# Substitutions in a nanobody against an anti-sigma factor antagonist

The target is an anti-sigma factor antagonist from Actinomycetes: MSDPDPDPVLTVTAERHPAGPTLITLSGELDFATVADLHDVIADTQFTAVGVVIDLTGVLYCDSAGITELVTASQQARKAGSPLVLAGLSDNLRRVFGIAGLHAIFSSYPTVDLAVGSL

The starting binder is a 120-residue nanobody: ELQLVESGGGLVQAGGSLTVSCAASGDLSSAIILGWSRQAPGKERELVAEIIGEDYLHYADTVKGRFTISRDNAKNTLYLQMNSLKPEDTAMYYCAALRIDDDGNPSRHWGQGTQVTVSG

Co-folded model of the target and the binder:
């Protein structure tokens, strides 16, 4: 055990939203060190026509490894015929996504409720 | 296919400067993110610096103010200028590119790395 820190750097959970879609909630830092946690949750997620919302409201940092995993998840969903949308991008992350040209890949919404409503 | 080859690593004294380069075999401007990461012995690979899109720069806190990432599209080359080097900057330095093809599929490309060793 290399680090006894009780606070995880990234928390990833998945649950069925009452309106039907799968809701994947992230909190913390999404980067080279933590991206495997998101990858594992995505791998266990069933992509269906009802759709998936990834809630990024609690994401403090996202680097290129994190962006790669999100784009990969979007392509998985697309191939399965599943909508995948983002919720809660911070102002900084929204700016980064715009600069990187990611608006063509992702639909994003200010809140989970709006993201769910788009589906 | 984008292939990346790093060069310019070496031994340098603490407080010194070094520039590492990353030459690309394909069009580097097609990548949506370009960057440098590093891995010291016994440690996990960590981000050093990246360029997002055309000119949005991000640096790890441990290197801010000392390192500068840049690219030269005419030479198809990514650079990392490292100043005020410290022994803790000793690592294998890797350049990386994230591309997204016309179908939306991401691909990550890495070089083989160039060793930077800071003595003193």

The site is mostly helical. The binder's CDR2 covers a hydrophobic patch formed by target Val96, Ile99 and Ala100, while CDR3 lies along target Ile67, Thr68, Val71 and Thr72 and reaches Ile105. Numbering is sequential along each chain and follows no antibody scheme. All structures and effects on binding here are computed estimates, presumably sensible but never measured.

## 1. Ile33Lys/Ile100Asp

Ile33Lys/Ile100Asp greatly weakens predicted affinity relative to the starting design, our first incumbent. Ile33 in CDR1 rests against target Ser64, and Ile100 in CDR3 against target Val71 and Ile105. The mutant cannot be placed reliably. Burying charge is the likely problem, though either substitution could be responsible.

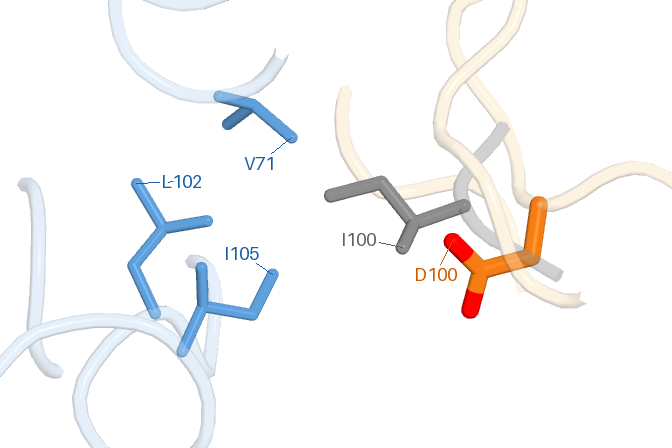
Ile100Asp overlaid on the incumbent's pose, with the old side chain gray, the new one orange, and target Val71, Leu102 and Ile105 blue. Each close-up shows one of several predicted models, with close polar atoms joined by dashes; the description keeps to bonds found in a majority of the models.

## 2. Ile100Val

Ile100Val is predicted to render the binder less potent, so the incumbent stays. Valine still touches target Val71 and Ile105, and binder His58 gains a hydrogen bond to target Tyr61. Being a carbon smaller, valine probably fills this hydrophobic spot less completely.

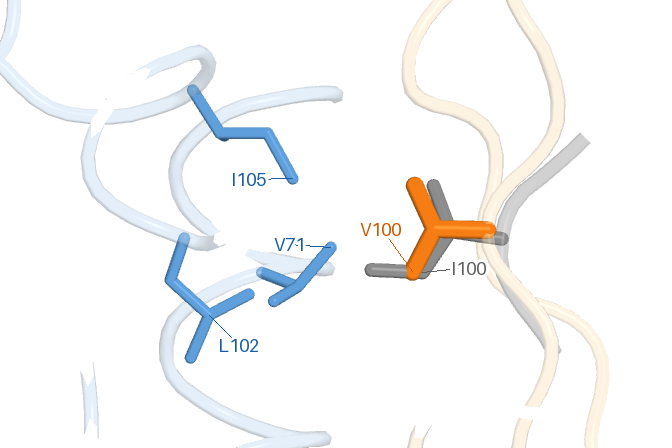
Ile100Val beside target Val71, Leu102 and Ile105.

## 3. Pro106Tyr

With Pro106Tyr, the complex is expected to be far less stable. Pro106 in CDR3 lies against target Val71 and Thr72, whereas the mutant finds no convincing binding mode. Tyrosine may be too bulky here, or the loop may need proline's rigidity.

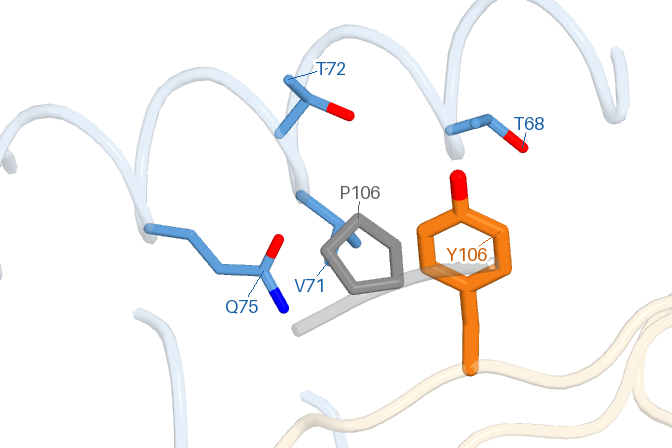
Pro106Tyr beside target Thr68, Val71, Thr72 and Gln75.

## 4. Ile52Val

Ile52Val improves predicted affinity, and this mutant becomes the incumbent. Both versions of this CDR2 side chain meet target Val96, Ile99 and Ala100, so the contacts do not explain the gain. Perhaps valine fits the same patch with less crowding.

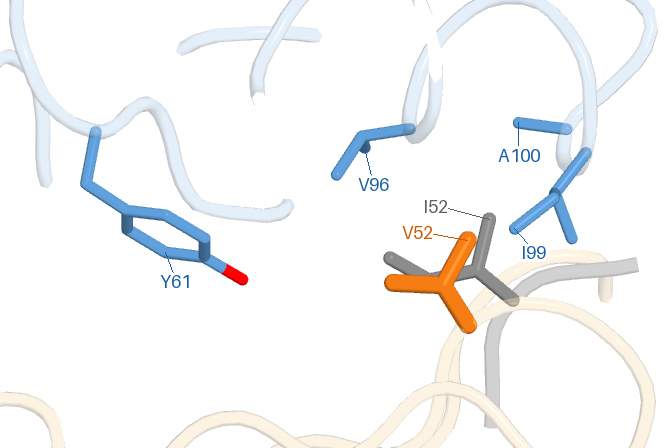
Ile52Val with target Tyr61, Val96, Ile99 and Ala100.

## 5. His58Arg/Gly104Phe

His58Arg/Gly104Phe makes for a more potent binder in the prediction, and both substitutions are carried forward. In CDR2, His58 leans on target Tyr61, while arginine hydrogen-bonds to the backbone of target Cys62 and touches Val96. In CDR3, glycine's backbone hydrogen bond to target Gln75 gives way to a phenyl ring against target Ile105. Arginine's reach, the added hydrophobic contact or both could account for the gain.

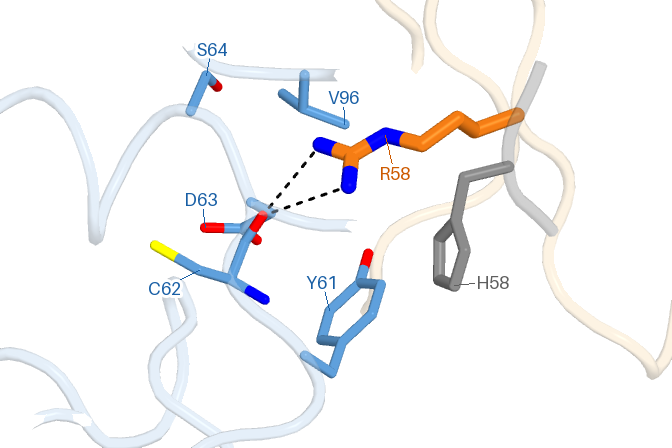
His58Arg with target Tyr61, Cys62, Asp63, Ser64 and Val96.

## 6. Asp102Glu

If the binder acquires Asp102Glu, the modelled complex is about as stable as before. Neither acid makes a lasting target contact from this CDR3 position, which may be why the extra length matters little. The incumbent keeps aspartate.

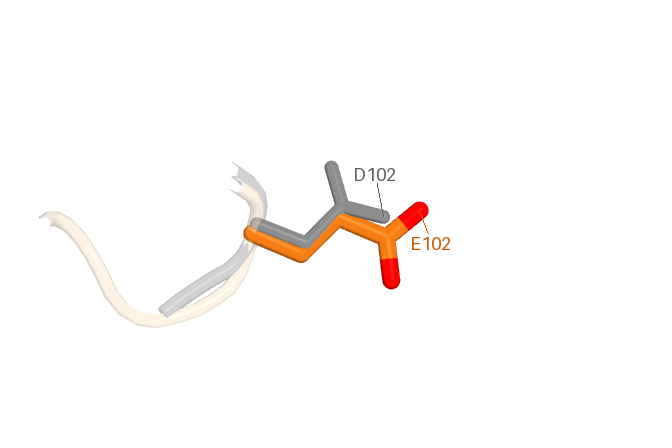
Asp102Glu, with no target residue near enough to draw.

## 7. Arg58Tyr/Leu98Thr

Arg58Tyr/Leu98Thr sharply lowers predicted affinity and is dropped. It removes both the arginine that bonds to target Cys62 and the CDR3 leucine that sits against target Ser64 and Ile67. Small, polar threonine is plausibly a poor partner for that isoleucine, but the mutant's placement is uncertain and the two effects cannot be separated.

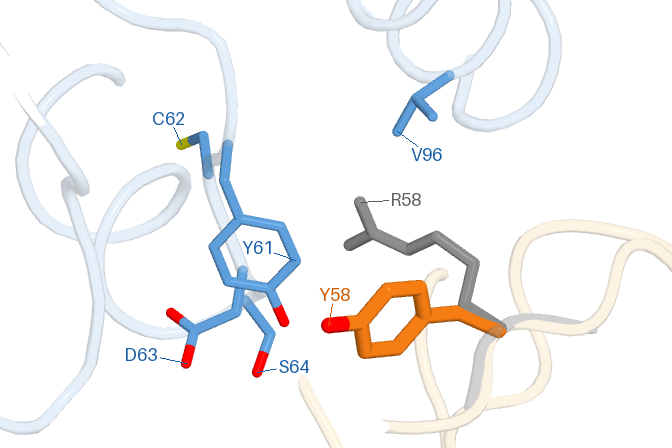
Arg58Tyr overlaid on the incumbent's pose, near target Tyr61, Cys62, Asp63 and Val96.

## 8. Val52Ile/Tyr56Asn

Val52Ile/Tyr56Asn is expected to leave the binder far less potent. Tyr56 in CDR2 hydrogen-bonds to target Asn92 and lies across Arg95, Val96 and Ile99; asparagine reaches only Ile99. Binder residue 52 loses target Ile99, and binder Arg58 and Leu98 lose target Val96 and Ile67 respectively, although Phe104 picks up target Ala104. Isoleucine has already fared worse at 52, and removing the broad aromatic ring probably adds to the cost.

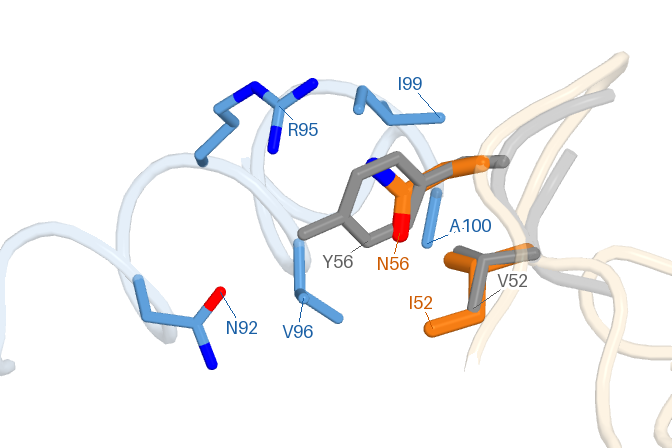
Val52Ile/Tyr56Asn with target Asn92, Arg95, Val96, Ile99 and Ala100.

## 9. Tyr56Asp/Arg58Ile

With Tyr56Asp/Arg58Ile, the computed complex is much less stable. Asp56 forms a salt bridge with target Arg95 and still touches Ile99, but gives up Asn92 and Val96. Binder Ile58 has no persistent partner, and Val52 also loses target Val96. The new charge pair apparently cannot repay the lost packing and hydrogen bonds.

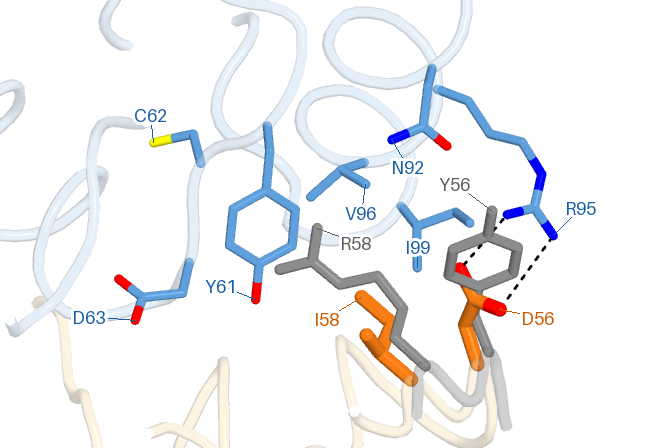
Tyr56Asp/Arg58Ile with target Cys62, Asn92, Arg95, Val96 and Ile99.

## 10. Glu50Gln/Leu98Phe

Glu50Gln/Leu98Phe severely weakens modelled affinity. Glu50 in CDR2 hydrogen-bonds to the side chain and backbone of target Ser64 but sits near the like charge of Asp63. Glutamine would remove that repulsion, yet no dependable complex emerges. Phenylalanine may crowd the space Leu98 occupies against target Ser64 and Ile67, or the glutamate's hydrogen bonds may be hard to replace.

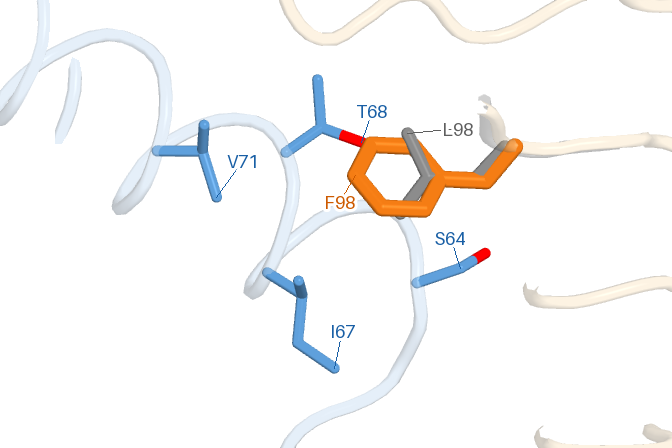
Leu98Phe overlaid on the incumbent's pose, near target Ser64, Ile67, Thr68 and Val71.

## 11. Ile100His

Ile100His renders the binder far less potent in the prediction. Isoleucine nestles against target Val71 and Ile105, while the mutant has no well-defined position on the target. A flat, polar ring seems ill suited to this aliphatic surface, consistent with the preference for isoleucine over valine.

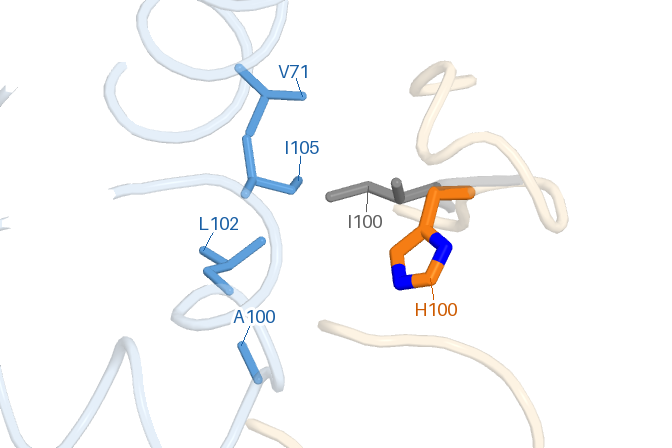
Ile100His with target Val71, Ala100, Leu102 and Ile105.

## 12. Val52Trp/Phe104Ile

Given Val52Trp/Phe104Ile, the complex is predicted to be less stable. Tryptophan keeps target Val96 but trades Ile99 and Ala100 for Cys62, Asp63 and Ile67. Binder Tyr56 loses its hydrogen bond to target Asn92, and Arg58 its contact with target Val96. Since Ile104 still meets target Ile105, I suspect the bulky indole, though it is not tested alone.

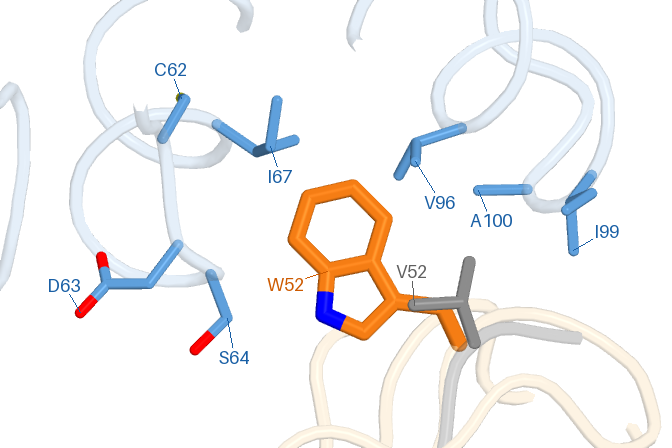
Val52Trp with target Cys62, Asp63, Ile67, Val96, Ile99 and Ala100.

## 13. Leu34Val/Leu57Ala

Leu34Val/Leu57Ala raises predicted affinity and gives a new incumbent. Neither position, 34 in CDR1 or 57 in CDR2, engages the target consistently before or after, so direct contacts offer no explanation. Binder Glu50 is no longer close to the like charge of target Asp63, which hints at an indirect adjustment.

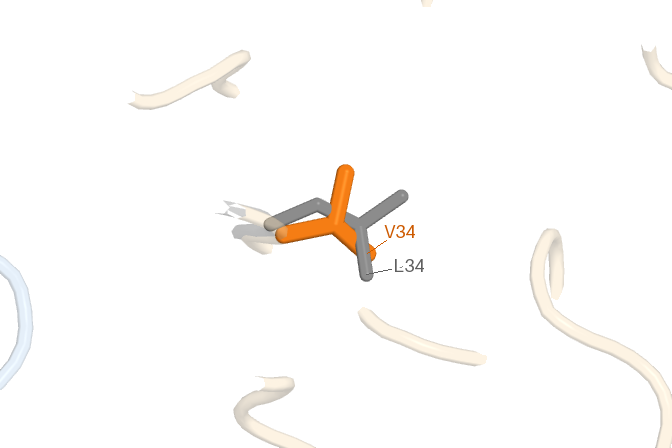
Leu34Val, with no target residue near enough to draw.

## 14. Arg99Gln/Arg108Leu

Arg99Gln/Arg108Leu is computed to make the binder more potent, and both CDR3 substitutions join the incumbent. Binder residue 99 has no regular target contact in either form. Arg108 hydrogen-bonds to target Ser64 and touches Ala65 and Thr68, whereas leucine settles against Ser64 and Ala65. Binder Glu50 also loses a hydrogen bond to that serine. Nonpolar packing may serve better here than partly buried charge, but an indirect contribution from Gln99 is possible.

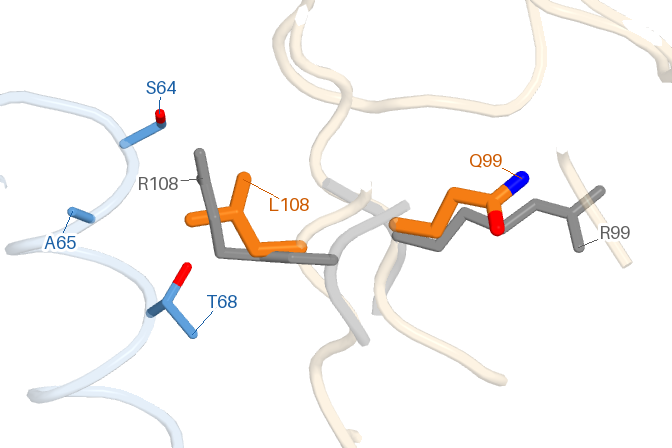
Arg99Gln/Arg108Leu with target Ser64, Ala65 and Thr68.

## 15. Tyr56Glu

With Tyr56Glu, the modelled complex is far less stable. In this incumbent, Tyr56 lies against target Arg95 and Ile99 without the earlier bond to Asn92. Glutamate keeps the Ile99 contact and forms a salt bridge with Arg95. As a lone substitution, it is the clearest sign that the ring's broad surface is probably worth more than a charge pair.

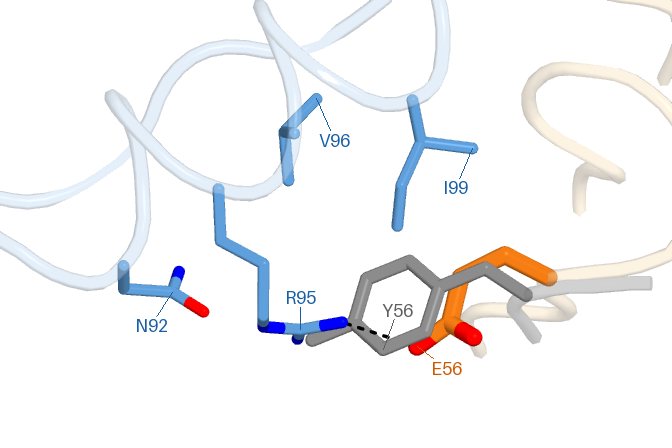
Tyr56Glu with target Asn92, Arg95, Val96 and Ile99.

## 16. Ala57Leu/Phe104Leu

Ala57Leu/Phe104Leu leaves predicted affinity about as it is, and the incumbent stands. Binder residue 57 still has no lasting target contact, and Leu104 touches target Ile105 as phenylalanine does. Unless the two effects cancel, position 104 need not be aromatic and position 57 need not be small.

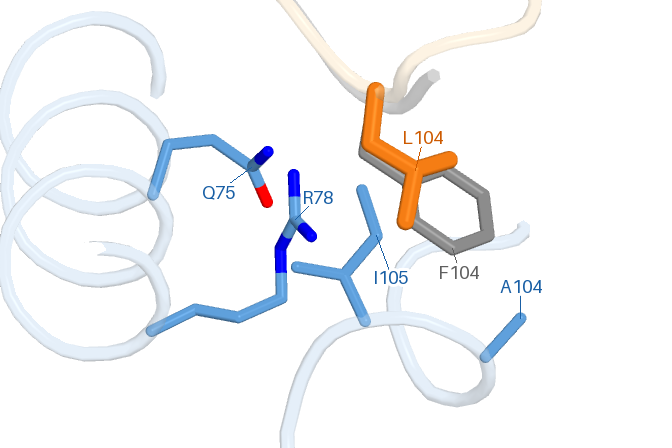
Phe104Leu with target Gln75, Arg78, Ala104 and Ile105.

## The final design and what the target wants

The best design is mutant 14: ELQLVESGGGLVQAGGSLTVSCAASGDLSSAIIVGWSRQAPGKERELVAEIVGEDYARYADTVKGRFTISRDNAKNTLYLQMNSLKPEDTAMYYCAALQIDDDFNPSLHWGQGTQVTVSG

It carries Leu34Val/Ile52Val/Leu57Ala/His58Arg/Arg99Gln/Gly104Phe/Arg108Leu and is predicted to bind far better than the starting nanobody, with a confidently modelled interface. The framework also takes part: binder Arg45 and Trp110 meet target Phe32, Glu44 meets target Ala33, and Leu47 meets target Tyr61.

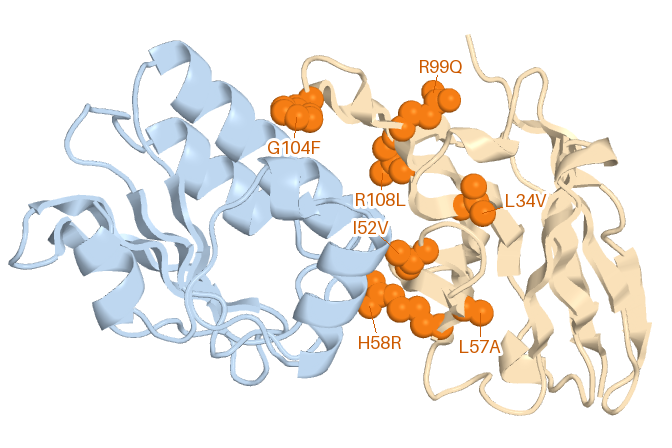
The final complex, with the target pale blue, the binder pale orange and side chains that differ from the start as orange spheres.

The predictions favor closely sized hydrophobic side chains against the target's helices. In CDR2, that means a compact valine at 52 against target Val96, Ile99 and Ala100, and tyrosine at 56 across target Arg95 and Ile99. In CDR3, it means isoleucine at 100 against target Val71 and Ile105, and proline at 106 against target Thr68 and Val71.

On the weaker evidence of paired substitutions, they also favor arginine at binder position 58 to reach the target backbone, leucines at 98 and 108, and phenylalanine or leucine at 104. They argue against polar or charged residues at 100, large rings at 106 and probably at 52, and trading the binder's Tyr56 for an acid, even when a salt bridge results.